The target is the transcriptional regulator SlyA from Pseudomonadota.

Target sequence: MYTSLLTLADDTFCLRLQRAARMWRKVSDEELSKLNLSEATTTPLWLINKLGEGLRQRTLADHMGLEGQSLVRLLDQLEGAGLLIRKDDPTDRRAKALYLTDEGRNLAEQAEIVVRNIRARLLDGEPNENLAIVDRVFDKIINAASATSENSE

Starting minibinder sequence: MSKKEREELMQLLLQIHFAIQEFVFKKINAERKAIQKVAKKYPKNKKVQKAAEKAIEKVEKVSHKFSEKSRKVTKEILAL

The predicted pose of the binder on its target:
């Protein structure tokens, strides 16, 4: 008791979450580098493939945490490189839908190999039921942070 | 072959395979752009427009076939 007693009020969950995210990113960069893949190129293509072609530009931006000029530059780069195509939505001229080219689709599949390697390296032997619990915790945080409800706090 | 040696071989083969994919797609993209440039230069020439459409169709068939073969080779490498 005379040493400082860490209480449950200490937010070690937040610190561990942030640390795990940084370490995950570090491993991701290492695995991409082994295959000479660029995160800047492969991640958005992987997301479009994962979430479905026809994905709205805004939805991609939300998943990547990109806005404004950063998003525009990324999409210009990818389309200029022949990796994706932006199509207008005929019912909403401000909406752009994203489609992969054959090369973009192949890069997305290369990125999937990296994701598999990261999972094997970091989560080998972890039961799927534990990962499902973690997914529910992530969803709870995301949903609560997005809520606009009035609370009597 | 040891497990470590197998993993190193797999990684090397994937690097080579991905580099070949990049090279081939660069050539496919260059052909597509060249055809489109000719079509833009003669926008009212129906014969040129029709020839460009046929050429694009051939390029897209090559692109798709290469993409399919590339996925099969990837699976073969991963099965080592």

All structures and changes in binding described here are computed; none has been measured.

## Step 1: Gln11 and Leu12

What do the substitutions Q11R and L12K do for the binder? Predicted binding is about unchanged, so the start remains the running best. Arg11 rests against target Lys34 as glutamine did, and binder position 12 makes no lasting contact either way.

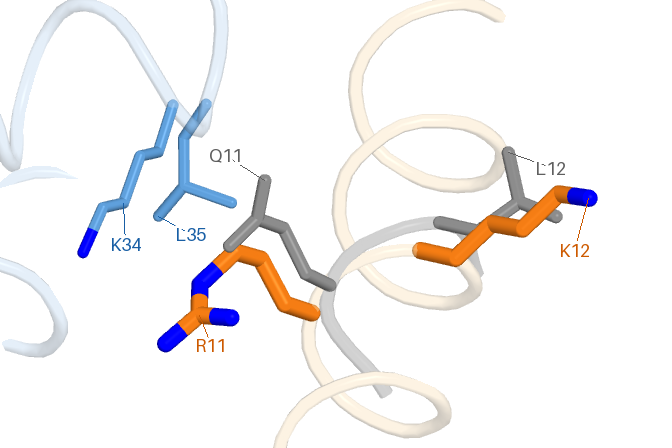
Q11R and L12K near target Lys34 and Leu35, with old side chains gray, new ones orange and target residues blue. Throughout, dashed lines are the polar contacts of just the one model drawn; the text follows the consensus of the predictions, so the two can differ.

## Step 2: Gln11, Leu14, Phe18 and His64

How does combining Q11S, L14I, F18T and H64Y fare? The variant underperforms badly in silico and cannot be placed reliably. The binder's original Phe18 touches target Leu35, Leu37, Gln110 and Ile113. Threonine may be too small and polar for this mostly hydrophobic patch, though its effect is not isolated.

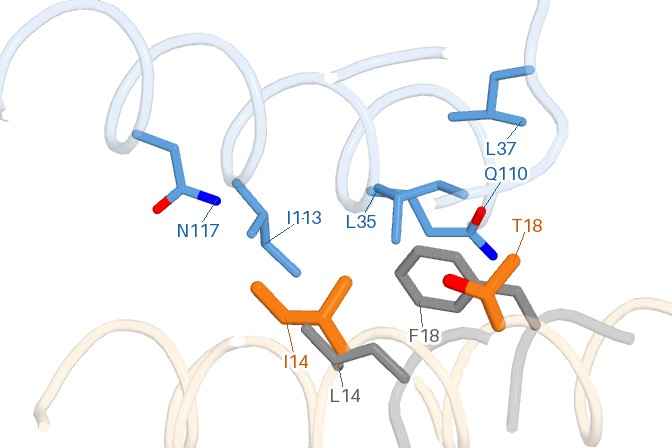
F18T and L14I near target Leu35, Leu37, Gln110 and Ile113.

## Step 3: Ser70 and Leu78

What follows from S70R and L78M on the second helix? The result is a poorer predicted binder. The contacts do not explain why: binder position 70 still only grazes target Asn106, and Met78 meets target Ile113 as leucine did.

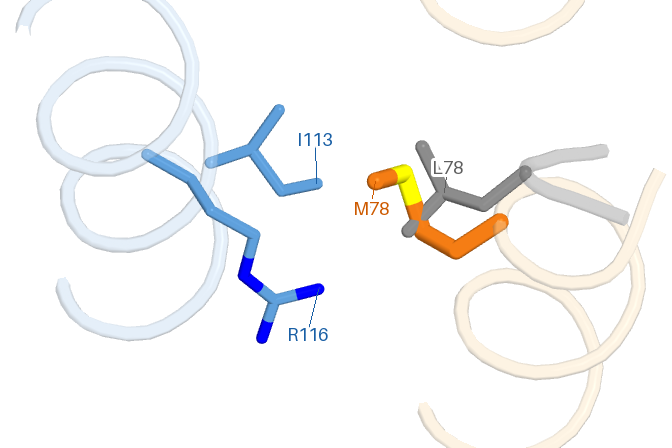
L78M near target Ile113 and Arg116.

## Step 4: Gln15 and Asn29

How do Q15N and N29H compare with the running best? They come out about level in silico and are not kept. Binder Asn15 preserves the hydrogen bond to target Lys34's backbone but loses glutamine's packing. Binder position 29 trades its bond to target Glu103 for one to the Gly80 backbone, and lies against Ala81 and Gly82. Gains and losses may cancel.

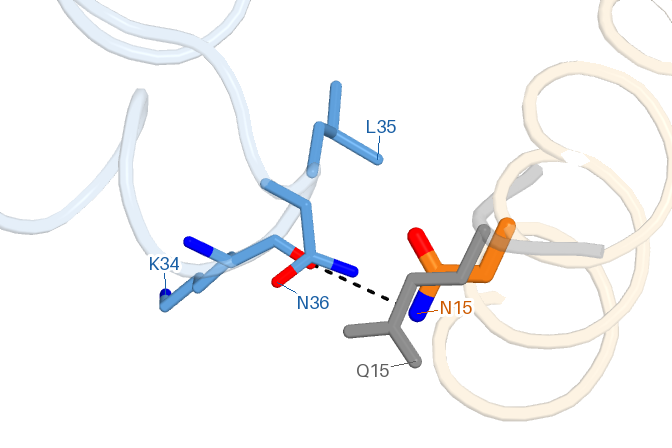
Q15N near target Lys34, Leu35 and Asn36.

## Step 5: Phe18, Gln21, Ser67 and Arg71

What about F18Y, Q21S, S67K and R71H? The set is computed to be strongly unfavorable, with no dependable pose. Tyrosine adds a hydroxyl at the hydrophobic patch, while replacing binder Gln21 and Ser67 puts their hydrogen bonds to target Asn106 at risk. Any of these could contribute.

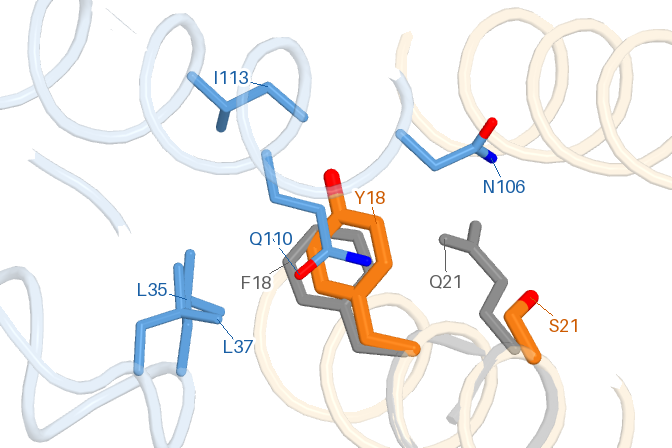
F18Y and Q21S laid onto the earlier pose, near target Leu35, Asn106, Gln110 and Ile113.

## Step 6: Phe18 and Arg71

Where do F18E and R71N lead? They give a far poorer predicted binder of uncertain placement. Binder Arg71 only brushes the target beforehand, so the likelier cause is a charge replacing the ring beside target Leu35 and Ile113.

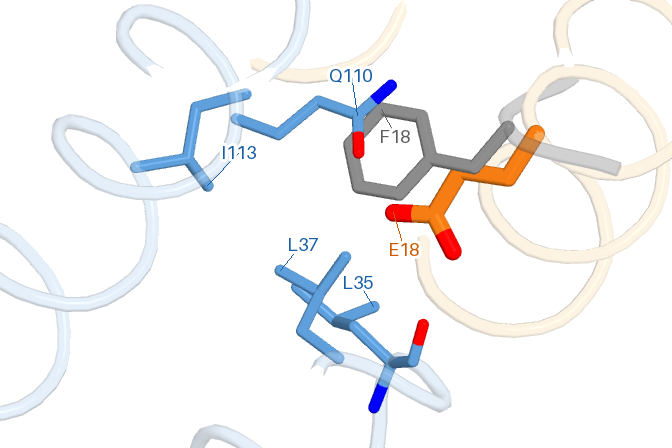
F18E laid onto the earlier pose, near target Leu35, Leu37, Gln110 and Ile113.

## Step 7: Leu14, Phe18, Asn29 and Ser63

What is the effect of L14A, F18Y, N29L and S63L? In silico the design underperforms severely, and no reliable pose emerges. Alanine offers target Leu35 and Ile113 less surface, and the new leucines cannot make the former side-chain hydrogen bonds to target Glu103 and Asp102. Their separate costs are unknown.

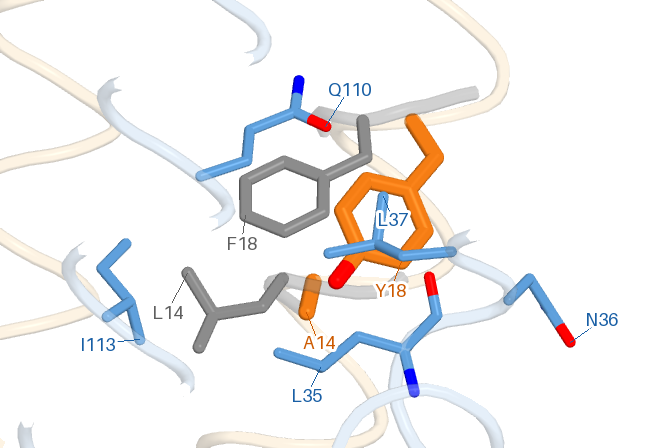
F18Y and L14A laid onto the earlier pose, near target Leu35, Leu37 and Ile113.

## Step 8: Gln15 and Phe25

Do Q15Y and F25Y change the prediction? Hardly, and neither is carried forward. Binder Tyr25 keeps phenylalanine's packing and gains a hydrogen bond to target Asn106, but binder Ser67 loses its own. Binder Tyr15 lies against target Leu35 and Asn36, giving up the bond to Lys34's backbone.

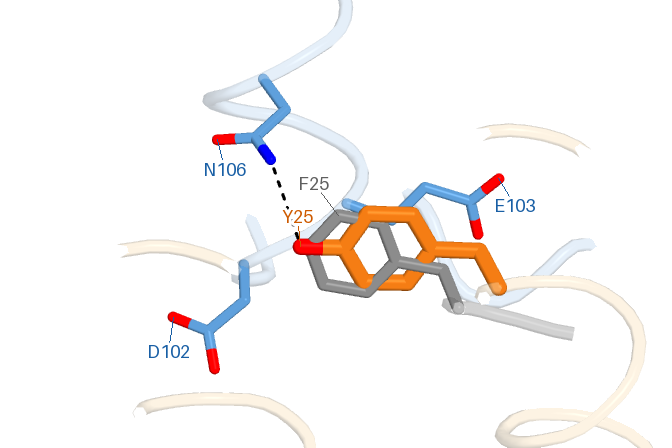
F25Y near target Asp102, Glu103 and Asn106.

## Step 9: Leu14, Gln15, Ser67 and Ser70

How do L14I, Q15N, S67N and S70T perform together? Although chemically mild, they are computed to be highly unfavorable, leaving the pose unresolved. Contacts near target Leu35 and Asn106 may be disturbed at once, but no single cause stands out.

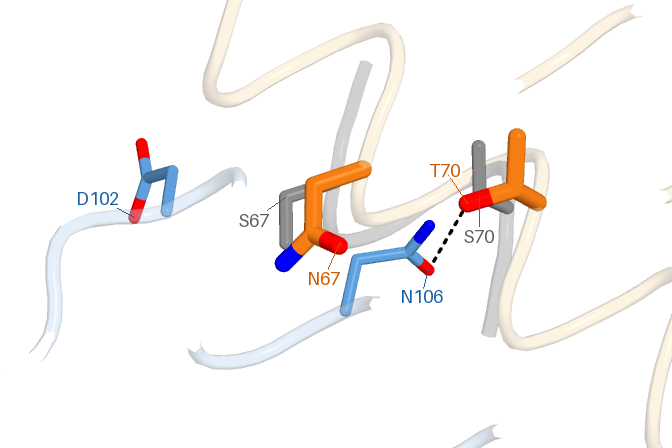
S67N and S70T near target Asp102 and Asn106.

## Step 10: Phe18 and Glu60

What happens with F18L and E60R? This is a much poorer predicted binder, without a trustworthy pose. Arginine removes a like charge near target Asp102, but leucine may cover the hydrophobic patch less fully than phenylalanine. The two effects cannot be separated.

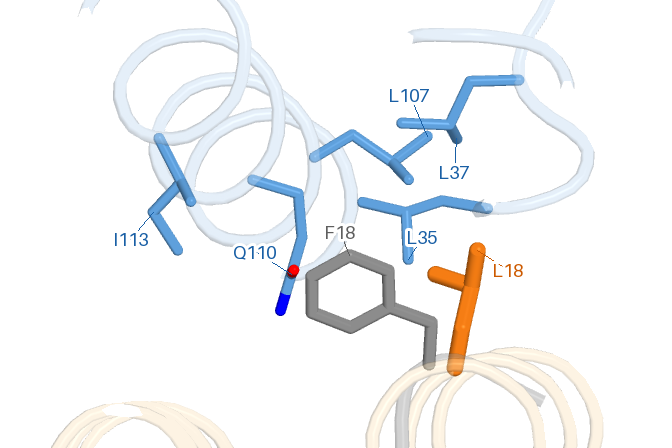
F18L near target Leu35, Leu37, Gln110 and Ile113.

## Step 11: Glu60 and Leu78

What comes of pairing E60D with L78M? The design roughly ties in silico, and the running best stands. Binder Asp60 scarcely reaches target Asp102, and Met78 retains the contact with target Ile113. Methionine's apparent tolerance here suggests that S70R was the liability in step 3.

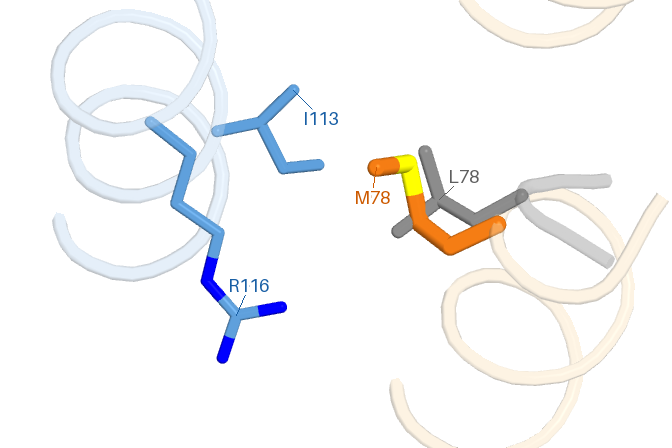
L78M beside target Ile113 and Arg116.

## Step 12: Gln15, Phe25, Asn29 and Ser63

How does the binder respond to Q15M, F25V, N29E and S63N? It underperforms by a wide margin in silico, with no clear placement. Binder Glu29 might repel target Glu103, which asparagine hydrogen-bonds to, but the other substitutions could also matter.

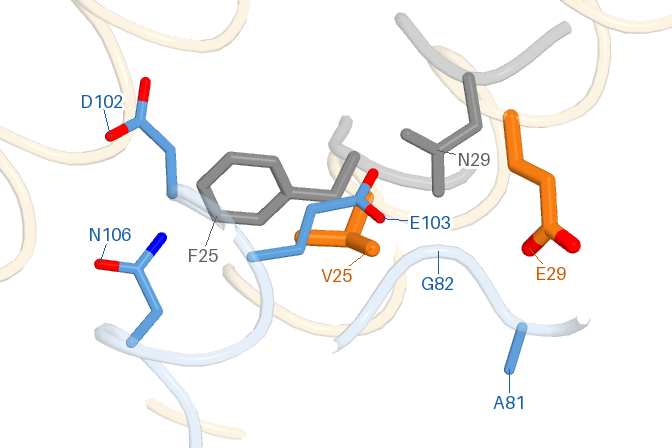
F25V and N29E near target Asp102, Glu103 and Asn106.

## Step 13: Gln11 and Glu22

What do Q11W and E22N bring? The pair is computed to be favorable and gives the new running best. Binder position 11 moves from target Lys34 to Ile113 and Asn117, where tryptophan's broad ring plausibly buries more surface. Binder Asn22 hydrogen-bonds to target Asn106 and Gln110, whereas glutamate had no stable partner. Either gain may outweigh binder Ser67's lost bond to Asn106.

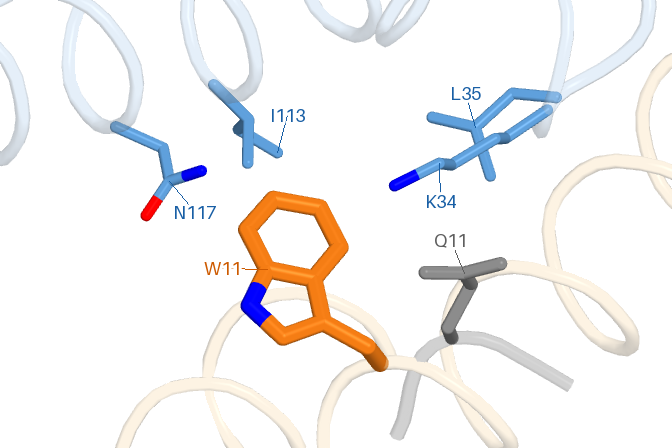
Q11W near target Lys34, Leu35, Ile113 and Asn117.

## Step 14: Leu12 and Glu31

How do L12A and E31K fare? The variant outperforms the running best in silico and replaces it. Neither position holds a target contact before or after, so the interface offers no explanation.

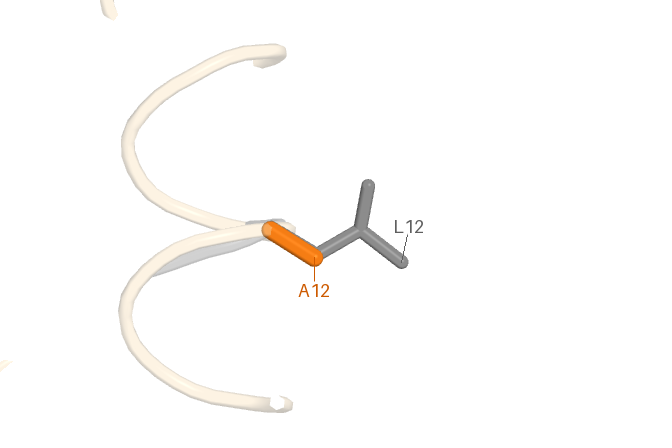
L12A, with no target residue near enough to draw.

## Step 15: Trp11 and Thr74

What results from W11M and T74F? The change is computed to be very unfavorable. Binder Met11 keeps target Ile113 but lacks tryptophan's reach to Leu35 and Asn117. Binder Phe74 settles against target Glu109 and Ile113 while binder Leu78 loses that isoleucine, so new packing may merely displace old.

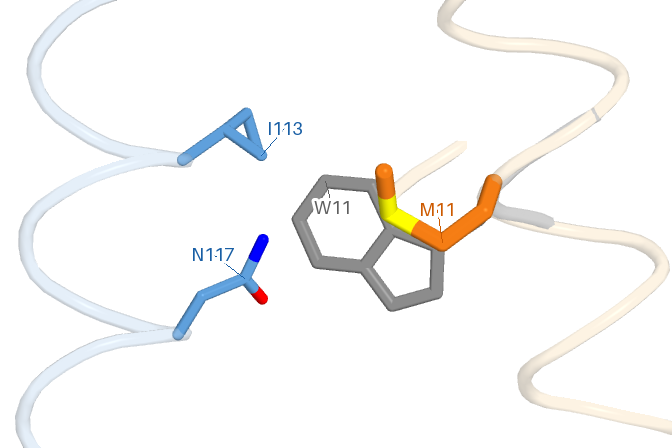
W11M near target Ile113 and Asn117, with the old binder laid onto the new pose.

## Step 16: Phe25, His64, Ser67 and Arg71

What about F25R, H64F, S67Y and R71K? They make a far poorer predicted binder, and the pose moves. Binder Arg25 and Tyr67 find packing partners, but position 64 loses its backbone hydrogen bond to target Asp102, and position 71 its salt bridge to target Glu109. Those links may help position the second helix.

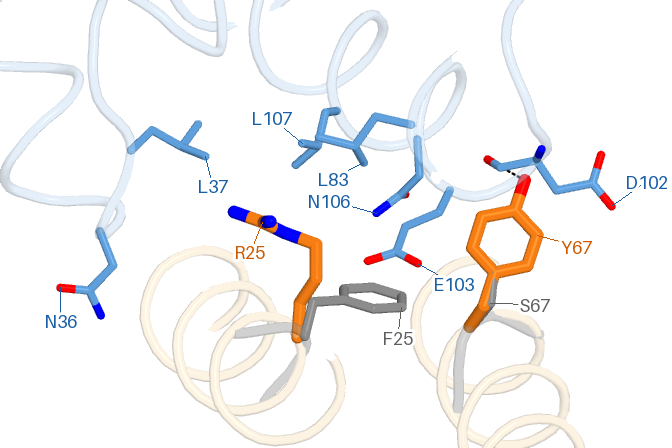
F25R and S67Y near target Glu103, Asn106 and Leu107, with the old binder laid onto the new pose.

## Step 17: Leu14, Gln15, Phe25 and Leu80

Where do L14I, Q15A, F25A and L80I take the design? It is a better predicted binder and becomes the running best. Binder Ile14 meets target Leu35 as Ala15 recedes from it, and binder Ile80 has no steady contact. Ala25 retains only target Glu103, and its small size may let the helix approach: binder Arg32 gains a salt bridge to Glu103, and binder Asn29 a bond to target Gly80's backbone. Binder Gln21 and Asn22 release target Asn106. No substitution can be credited alone.

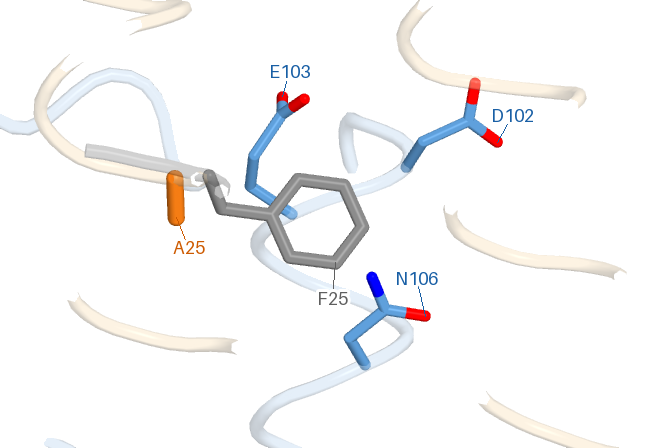
F25A near target Asp102, Glu103 and Asn106.

## Step 18: Glu7 and Asn22

How do E7S and N22V compare? The variant underperforms in silico. Binder position 7 has little contact to lose, but Val22 cannot keep the hydrogen bond to target Gln110 and meets target Leu83 instead. The pose shifts, taking binder Trp11 off target Ile113 and Asn117, which suggests that the bond helps align the helix.

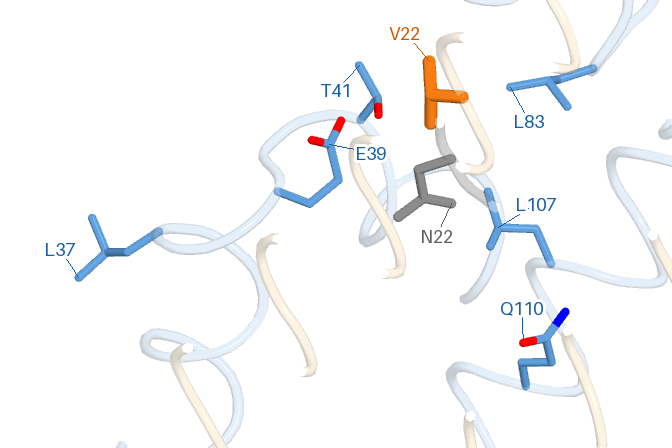
N22V near target Leu37, Leu83 and Gln110.

## Step 19: Glu7, Asn29, Arg71 and Leu78

What do E7N, N29I, R71K and L78F do? Together they are computed to be strongly unfavorable. Binder Lys71 and Phe78 preserve contacts with target Glu109 and Ile113. Binder Ile29 leans on target Glu103 and forfeits asparagine's bonds to the Gly80 and Ala81 backbone, the most plausible cause.

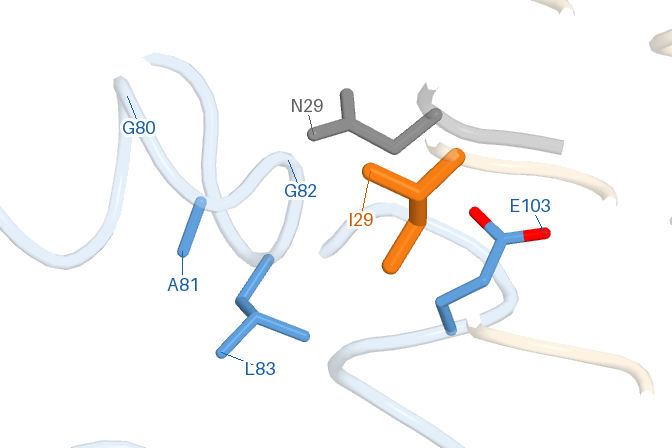
N29I near target Gly80, Ala81 and Glu103.

## What the predictions favor

The overall best comes from step 17 and is a far better predicted binder than the start. It carries Q11W, L12A, L14I, Q15A, E22N, F25A, E31K and L80I.

Final sequence: MSKKEREELMWALIAIHFAIQNFVAKKINAKRKAIQKVAKKYPKNKKVQKAAEKAIEKVEKVSHKFSEKSRKVTKEILAI

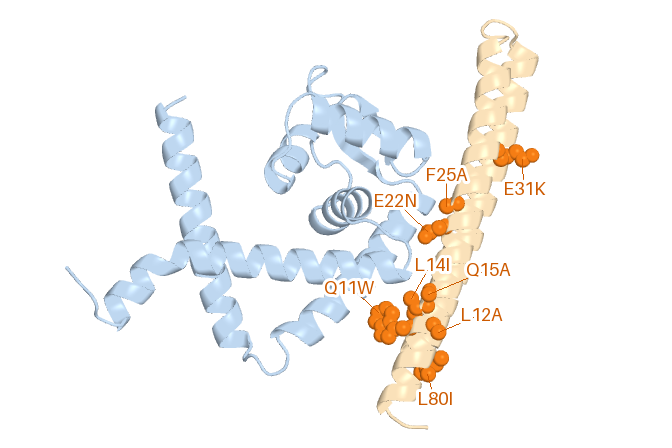
The final complex, with the target pale blue, the binder pale orange and substituted side chains as orange spheres.

The predictions favor hydrophobic cover for target Leu35 and Ile113, supplied by large aromatics at binder positions 11 and 18 and aliphatic side chains at 14 and 78. Every variant replacing Phe18 does far worse in silico, though always alongside other substitutions.

Around that patch they favor polar partners: binder Gln21 and Asn22 for target Gln110, binder Asn29 for the target backbone at Gly80 and Ala81, and binder Ser63 and Ser67 for target Glu103 and Asn106. Binder Arg32 and Arg71 complement the acidic target Glu103 and Glu109, while binder positions 15 and 25 can be small.

The computed results argue against shrinking the binder's aromatics at 11 and 18, putting a charge at 18, or exchanging the amides at 22 and 29 for hydrophobic side chains.